Client: My target is a YCII-related domain-containing protein from Alphaproteobacteria: MPLFAAIGLDHPPHAMDRRDANRDAHRAYVWDNDASIRFVGVMLDDDDNQCGSFYIFEADSADDVHAWLDKEPFVQSGVYKDLVVRRFMTGKNLIPEHDWTIRADKTGEQCS

My starting antibody Fv is: VH: QVQLQQPGAELVQPGTSVRLSCKASGYTFSYHAIHWVKQRPGQGLEWIGEIYPDDGETNYNEKFKTKATLTVDKSSSTAYMQLSSLTSEDSAVYYCTRDLGAGRSFAYWGQGTLVTVSA VL: DIQMTQSPASLSASVGETVTITCRASGNIYGLLAWYQQKQGKSPQLLVYNAYDLIDGVPSRFSGSESGTQYSLKINSLQPEDFGSYYCQHGYINTVTFGSGTKLELK

The two are predicted to dock like this:
């Protein structure tokens, strides 16, 4: 089954406010619709501020990925200015045994 | 280029139904919801609802939930709106529209279909 | 649900004047506001999204701004083609709300 990378680049100045307002809906959507999800992460700028999201999907087609994203709460609420979806091939995988660095939030939960 | 094509006018009788079409081109139809908007003569814009072409999922403004039924035909890249039990209150221009791809700002509009309900 | 209160309902102005149209949201909308122009007999045209961002091809005499829950569209140095109706719009998950509109007329 093909793999797809999806990147959402945050839309200033309100992207973080929108992330904060929609975080519960976003988490619920991702966890309730995770069949095709293989990775979800938050991109950080040089000052450790959130500036985008990175997704890896395993899906039958790009159509399935775009349909998933079109209903996604951060997409719908305008967190991102741009979305990029690309099919990709895997190279060397070094992440499985990496101790993940957690960006602290107000509850101490790992970001999704 | 993204285009949404609608027929110009429909003349219908009260108590009947009408189905309005919106043919999309210039993009992958299944990637974006189609929204519908009503405008009575000399009045503002009202959002009717949206449909996701990939699976046909719909969301409606509660005001229109029993008036409008949204469907799609993916093979022809066409969205449809059926208006039922027509009254003079349904006489309006009906637009189909699509957002930019993120957020809910409508960059692409059909020309609108003028529906006239007359005895 | 968020209500959008647009004002004024109508506005008369001359070519070359600067005008401002306002929408107030009933709650925090985090800049999720768009502005549309509609000319008589035509479809609405998106001018501004994300409260600030001009659509490509929209003249720089148009600008959007926000202050708290109040949003404004400013048109500097009106041109003849700028007369028509203007609508603000807020969109969120499963919900879209338009302002009542402002008719901008030649004085």
């Amino acid at each position: 089954m093909p793999l797809f990378a999806a990147i959402g680049l945050d839309h200033p100045p309100h992207a973080m406010d929108r992330r904060d307002a929609n975080r519960d809906a976003h988490r619920a959507y991702v966890w309730d619709n995770d069949a095709s999800i293989r990775f979800v992460g938050v991109m950080l700028d040089d000052d450790d501020n959130q500036c985008g999201s990175f997704y890896i999907f395993e899906a039958d087609s790009a159509d399935d990925v775009h349909a998933w994203l079109d209903k996604e709460p951060f997409v719908q609420s305008g967190v991102y200015k741009d979305l990029v979806v690309r099919r990709f091939m895997t190279g060397k995988n070094l992440i499985p045994e990496h101790d993940w660095t957690i960006r602290a939030d107000k509850t101490g939960e790992q970001c999704s | 280029q993204v285009q949404l094509q609608q027929p110009g006018a429909e003349l219908v009788q009260p108590g009947t139904s009408v189905r309005l079409s919106c043919k999309a081109s210039g993009y992958t139809f299944s990637y974006h919801a189609i929204h519908w908007v009503k405008q009575r003569p000399g009045q503002g814009l009202e959002w009717i609802g949206e449909i996701y072409p990939d699976d046909g999922e719909t969301n409606y403004n509660e005001k229109f939930k029993t008036k409008a039924t949204l469907t799609v035909d993916k093979s022809s890249s066409t969205a449809y709106m059926q208006l039922s039990s027509l009254t003079s209150e349904d006489s309006a221009v009906y637009y189909c529209t699509r957002d930019l791809g993120a957020g809910r700002s409508f960059a692409y509009w059909g020309q609108g279909t003028l529906v006239t309900v007359s005895a | 649900d968020i209500q959008m209160t647009q004002s004024p309902a109508s506005l008369s102005a001359s070519v070359g004047e600067t005008v401002t149209i306002t929408c107030r949201a009933s709650g925090n909308i985090y800049g999720l506001l768009a502005w549309y122009q509609q000319k008589q007999g035509k479809s609405p045209q998106l001018l501004v999204y994300n409260a600030y961002d001009l659509i490509d091809g929209v003249p720089s005499r148009f600008s959007g701004s926000e202050s708290g829950t109040q949003y404004s569209l400013k048109i500097n140095s009106l041109q003849p083609e700028d007369f028509g109706s203007y609508y603000c719009q807020h969109g969120y998950i499963n919900t879209v709300t338009f302002g009542s509109g402002t008719k901008l007329e030649l004085k």

Where do they meet?

Consultant: All the structures and binding effects here are computed predictions, not laboratory measurements. H: and L: mark the heavy and light chains, and target residues have no prefix. Numbering is sequential along each chain and follows no antibody scheme.

The site consists mostly of helices and loops. The heavy chain meets D63, H66, A67, D70, K71, V75 and Q76. The light chain covers H11 through H14, then D17, R18, A21 and N22, and reaches P73, Q76 and S77.

Client: What does L:N50I do in CDR-L2?

Consultant: It is predicted to be deleterious. L:N50 rests against H11 and hydrogen bonds to H11, R18 and the backbone of P12. An isoleucine side chain cannot make those bonds, which may be why the variant has no reliable placement on the target. The starting design remains the parent, the design on which edits are made.

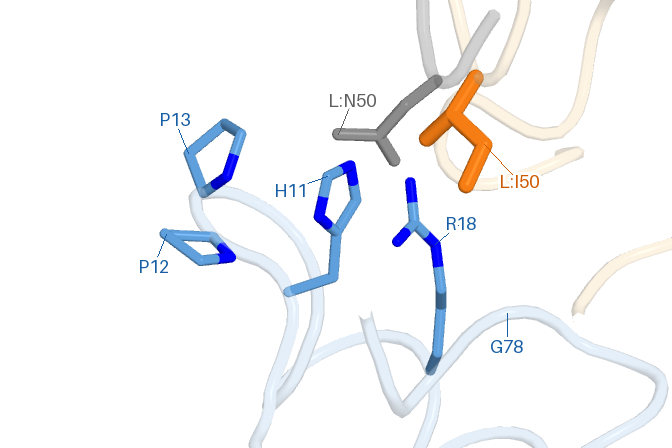
L:N50I is shown with the old side chain in gray, the new in orange, and target H11, P12, P13, R18 and G78 in blue. Dashes in these pictures mark polar contacts in a single prediction; the description keeps to bonds found in a majority of the models.

Client: And H:T28S, in CDR-H1?

Consultant: The predicted effect is positive, and this variant becomes the parent. Serine keeps threonine's hydroxyl and drops its methyl group. Either residue only grazes D63, so the contacts do not explain the gain.

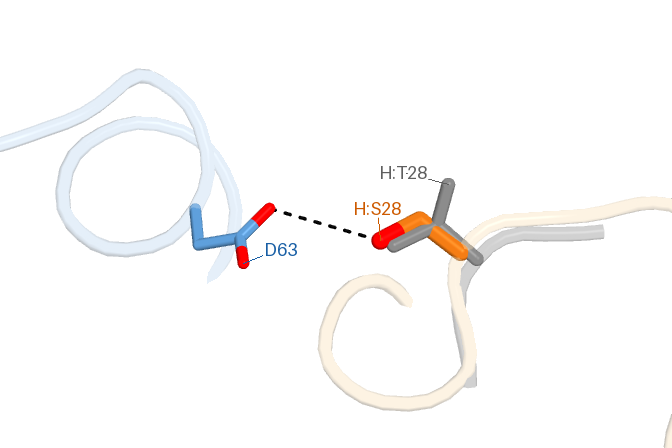
H:T28S is shown beside target D63.

Client: What about H:Y52W and H:D55A in CDR-H2, with L:Y52H in CDR-L2?

Consultant: Together they are predicted to diminish binding sharply, so the parent stays. H:Y52 lies against D70 and K71 and hydrogen bonds to Q76, H:D55 forms a salt bridge with K71, and L:Y52 rests on P13. The variant gives no dependable complex. Losing the salt bridge is a plausible cause, but the bulkier tryptophan or the more polar histidine could also contribute.

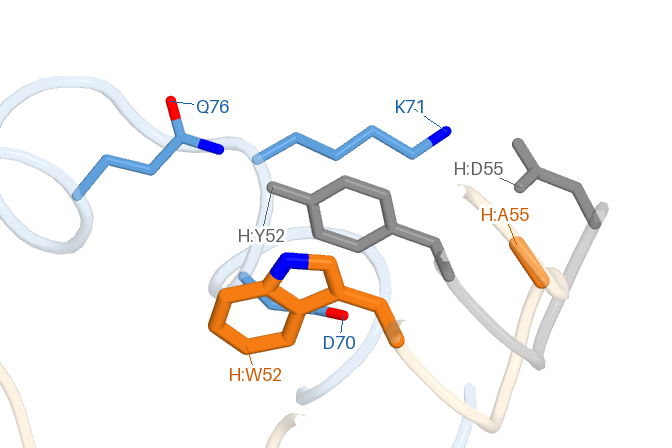
H:Y52W and H:D55A appear with target D70, K71 and Q76.

Client: How does H:A102P fare in CDR-H3?

Consultant: It is predicted to be neutral and is not kept. Alanine only brushes V75, Y80 and K81, whereas the proline ring settles against them and L83. Meanwhile, L:Y92 loses its hydrogen bond and packing with N22, and L:I93 comes off P73. Those losses may cancel the local gain.

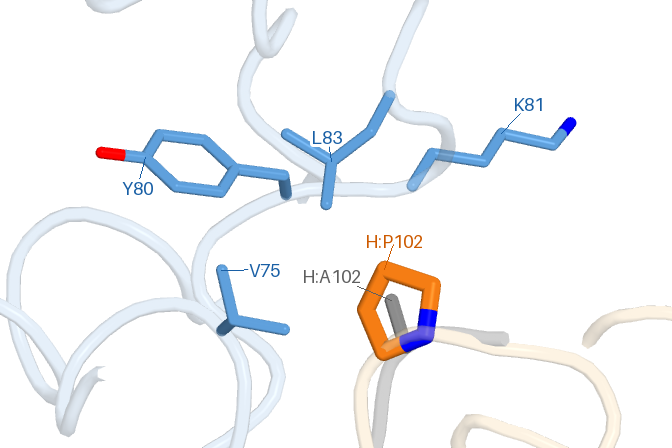
H:A102P is drawn with target V75, Y80, K81 and L83.

Client: What happens with H:Y31L in CDR-H1?

Consultant: That is computed to be strongly unfavorable, and tyrosine stays. In the parent it lies against D63 and H66, while with leucine the complex becomes uncertain. A flat ring may fit this helix surface better than leucine's forked tip.

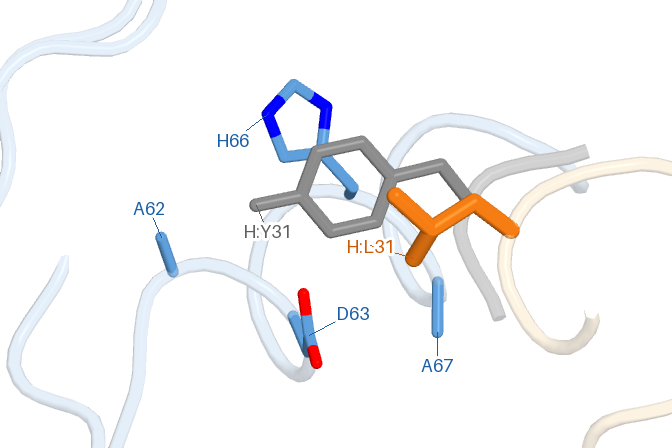
H:Y31L appears beside target A62, D63, H66 and A67.

Client: And H:D55Y, in CDR-H2?

Consultant: The predicted effect is strongly negative, leaving the parent unchanged. Aspartate pairs its negative charge with K71. Tyrosine is large and uncharged, so it cannot form that salt bridge, which may explain why no credible bound arrangement emerges.

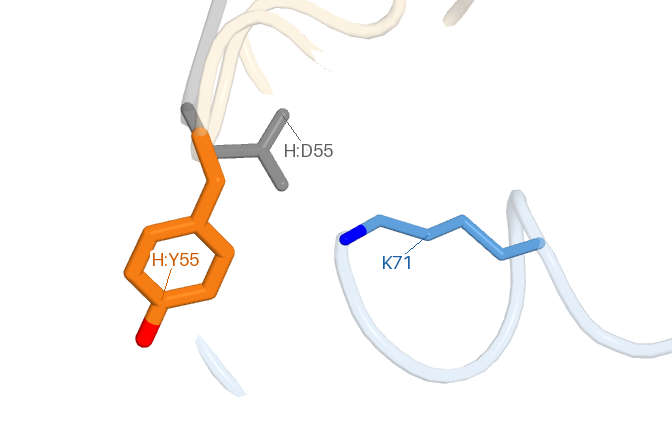
H:D55Y is shown with target K71.

Client: What does H:A33K do in CDR-H1?

Consultant: It is predicted to boost binding and is carried forward. The backbone hydrogen bond from H:A33 to D70 disappears, and lysine only skims Q76. H:Y52 switches its hydrogen bond from Q76 to D70, H:Y31 gains packing against A67 as H:D54 loses it, and H:E57 stops packing against K71. A positive charge might suit the acidic neighborhood of D70, but lysine forms no salt bridge, so the cause is unclear.

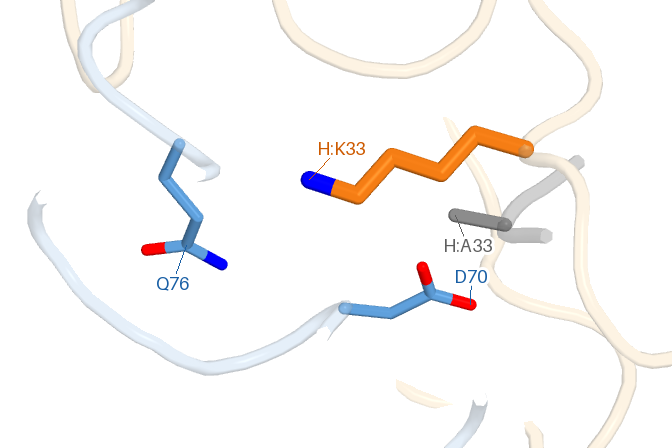
H:A33K is drawn with target D70 and Q76.

Client: How about L:Y30K in CDR-L1?

Consultant: It is predicted to be highly deleterious and is dropped. L:Y30 lies across D17, R18 and A21, with its backbone hydrogen bonded to R18. The lysine variant cannot be placed with confidence. Its positive charge may be unwelcome beside R18, despite the nearby D17.

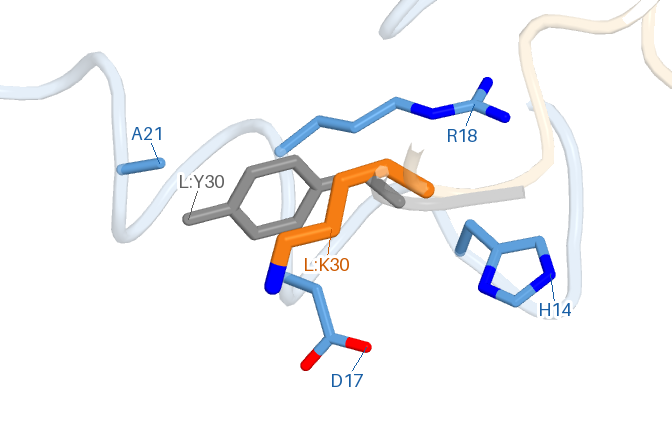
L:Y30K appears with target H14, D17, R18 and A21.

Client: What if L:G31P in CDR-L1 joins L:N50E and L:Y52H in CDR-L2?

Consultant: The combination is computed to be very unfavorable, so the parent holds. There, L:G31 lightly touches H14 and R18, L:N50 bonds to H11, P12 and R18, and L:Y52 covers P13. The new contacts are uncertain. Proline restricts a backbone that glycine leaves flexible, glutamate adds length and removes a side-chain hydrogen bond donor, and histidine offers a smaller ring. Any of these could be responsible.

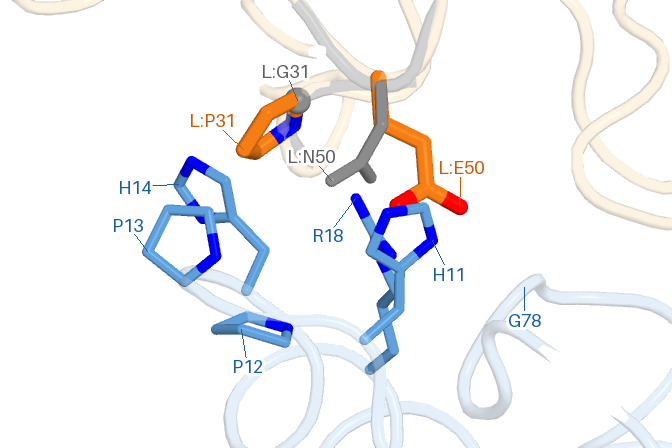
L:N50E and L:G31P are overlaid on the parent's pose, near target H11, P12, P13, H14 and R18.

Client: And L:Y52F alone?

Consultant: It is predicted to diminish binding greatly, and tyrosine is retained. L:Y52 sits against P13, as aromatic rings often do with proline. Phenylalanine keeps the ring, yet yields no trustworthy complex. The missing hydroxyl has no modelled bond to the target, so the contacts leave this result unexplained.

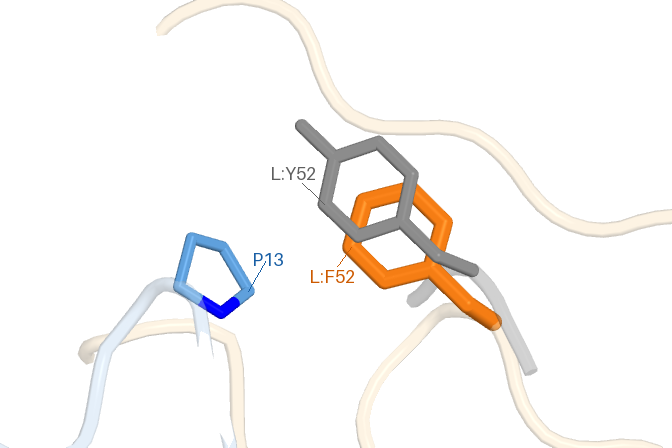
L:Y52F is shown beside target P13.

Client: What about H:D55S in CDR-H2?

Consultant: The predicted effect is large and negative, so aspartate stays. The salt bridge to K71 is no longer possible, and the variant's position on the target is unresolved. Since small serine and bulky tyrosine both fare badly, charge probably matters more than size here.

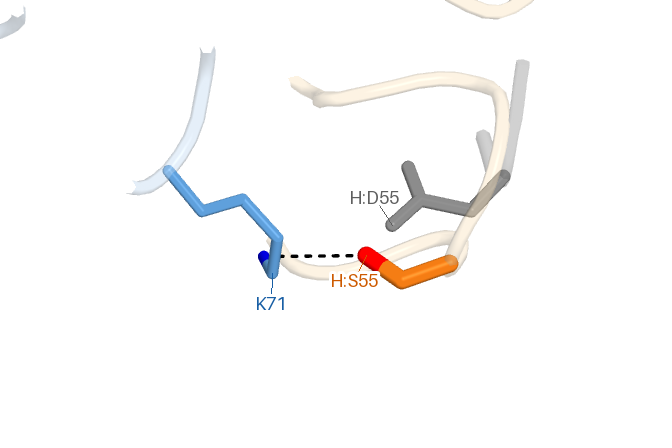
H:D55S appears with target K71.

Client: How does L:D53H fare in CDR-L2?

Consultant: It is computed to be highly unfavorable and is not adopted. L:D53 hydrogen bonds to H11, and the variant has no reliable bound structure. A compact carboxylate is a good acceptor for the target's histidine, and a second histidine ring probably cannot reproduce that geometry.

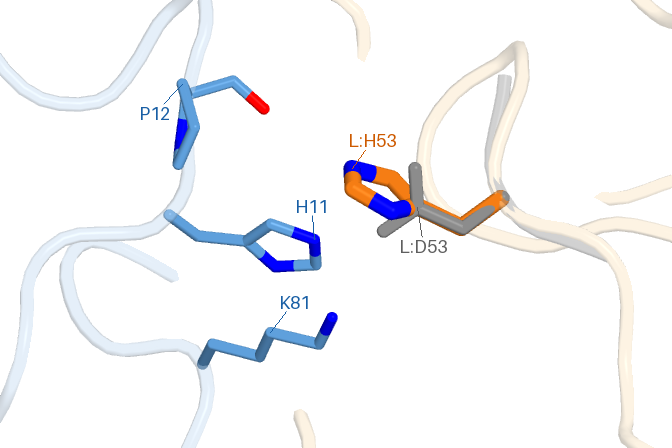
L:D53H is overlaid on the parent's pose, with target H11, P12 and K81.

Client: What happens with H:K33A in CDR-H1, L:Y30L in CDR-L1 and L:Y92N in CDR-L3?

Consultant: This set is predicted to be strongly beneficial and gives the new parent. Returning to H:A33 restores the backbone hydrogen bond to D70. L:L30 gives up A21 but keeps the packing against D17 and R18 and the backbone bond to R18, so a ring seems dispensable there. L:N92 rests against S77, whereas tyrosine hydrogen bonds to N22.

Elsewhere, H:S28 gains a hydrogen bond to D63, and H:Y52 moves its bond from D70 back to Q76. H:Y31 leaves A67, and H:D54 comes close to the like-charged D64. No single edit can take the credit. Since lysine at H:33 helps in the earlier parent, the reversion itself need not be a gain.

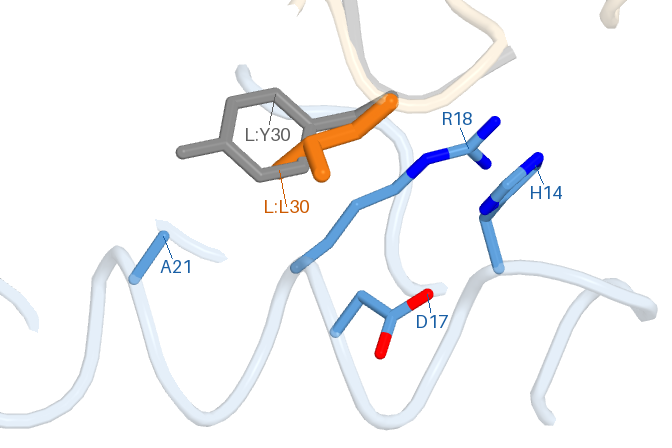
L:Y30L is drawn with target H14, D17, R18 and A21.

Client: And H:Y31P, in CDR-H1?

Consultant: A strongly negative effect is predicted, so the parent stands. Tyrosine spans A62, D63 and H66. Proline keeps H66 and picks up A67 but leaves A62 and D63. The lost coverage may be costly, as may proline's constraint on the loop.

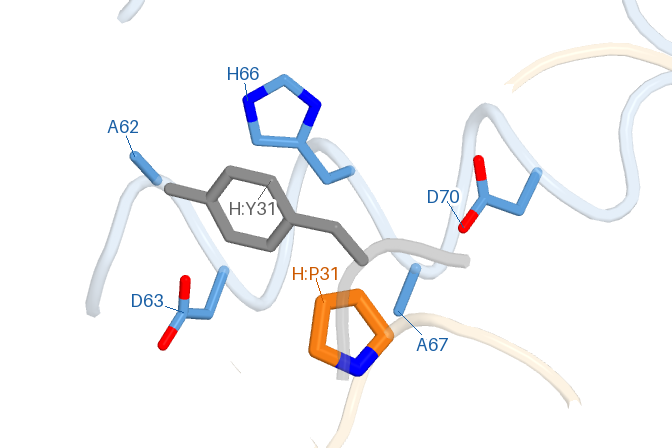
H:Y31P appears with target A62, D63, H66, A67 and D70.

Client: What does H:A102P do in this parent?

Consultant: Again it is predicted to be neutral, and alanine stays. Glancing contact with V75, Y80 and K81 becomes packing against Y80, K81, D82 and L83. This time nothing is lost elsewhere, which suggests that the extra packing simply adds little.

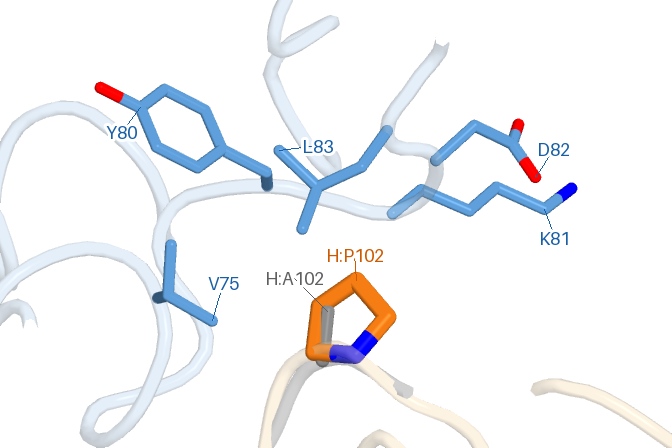
H:A102P is shown with target V75, Y80, K81, D82 and L83.

Client: How about H:Y31V in CDR-H1, with H:Y52F and H:D54K in CDR-H2?

Consultant: Predicted binding is about unchanged, so the parent is kept. Valine holds D63 and H66 but loses A62. Phenylalanine stays against D70 and K71 without the hydrogen bond to Q76, and L:I93 also loses its packing on Q76. Lysine still meets A67 and replaces the like-charge approach to D64 with a salt bridge. That pairing may offset the losses, though no variant isolates it.

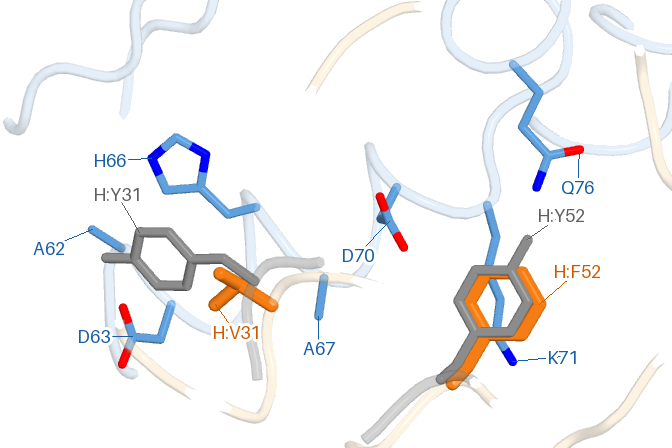
H:Y31V and H:Y52F appear with target A62, D63, H66, D70, K71 and Q76.

Client: Which design comes out best overall?

Consultant: The one carrying H:T28S, L:Y30L and L:Y92N, with H:A33 as at the start. It has a confidently modelled interface and is predicted to bind far better than the starting Fv. Its sequence is: VH: QVQLQQPGAELVQPGTSVRLSCKASGYSFSYHAIHWVKQRPGQGLEWIGEIYPDDGETNYNEKFKTKATLTVDKSSSTAYMQLSSLTSEDSAVYYCTRDLGAGRSFAYWGQGTLVTVSA VL: DIQMTQSPASLSASVGETVTITCRASGNILGLLAWYQQKQGKSPQLLVYNAYDLIDGVPSRFSGSESGTQYSLKINSLQPEDFGSYYCQHGNINTVTFGSGTKLELK

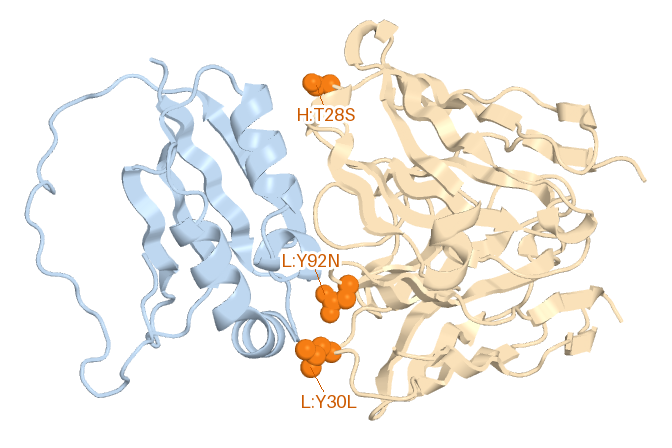
The final complex shows the target in pale blue and the binder in pale orange, with side chains that differ from the start as orange spheres.

Client: So what does this target want from a binder?

Consultant: The predictions favor short polar partners around H11 and R18, namely L:N50 and L:D53, and tyrosine at L:52 against P13. On the heavy chain they favor the negative charge of H:D55 facing K71, serine at H:28 near D63, and tyrosine at H:31 across D63 and H66, although valine is tolerated there in one combination.

Leucine at L:30 against D17 and R18, asparagine at L:92 against S77, and alanine at H:33 are favored as a set. An aromatic ring at H:52 covers D70 and K71, and lysine at H:54 is a plausible but unproven partner for D64.

The predictions argue against removing the charge at H:55, and against lysine at L:30, leucine or proline at H:31, isoleucine at L:50, histidine at L:53, and even phenylalanine at L:52. Extra packing from proline at H:102 brings no predicted gain, so preserving the matched charges and hydrogen bonds comes first.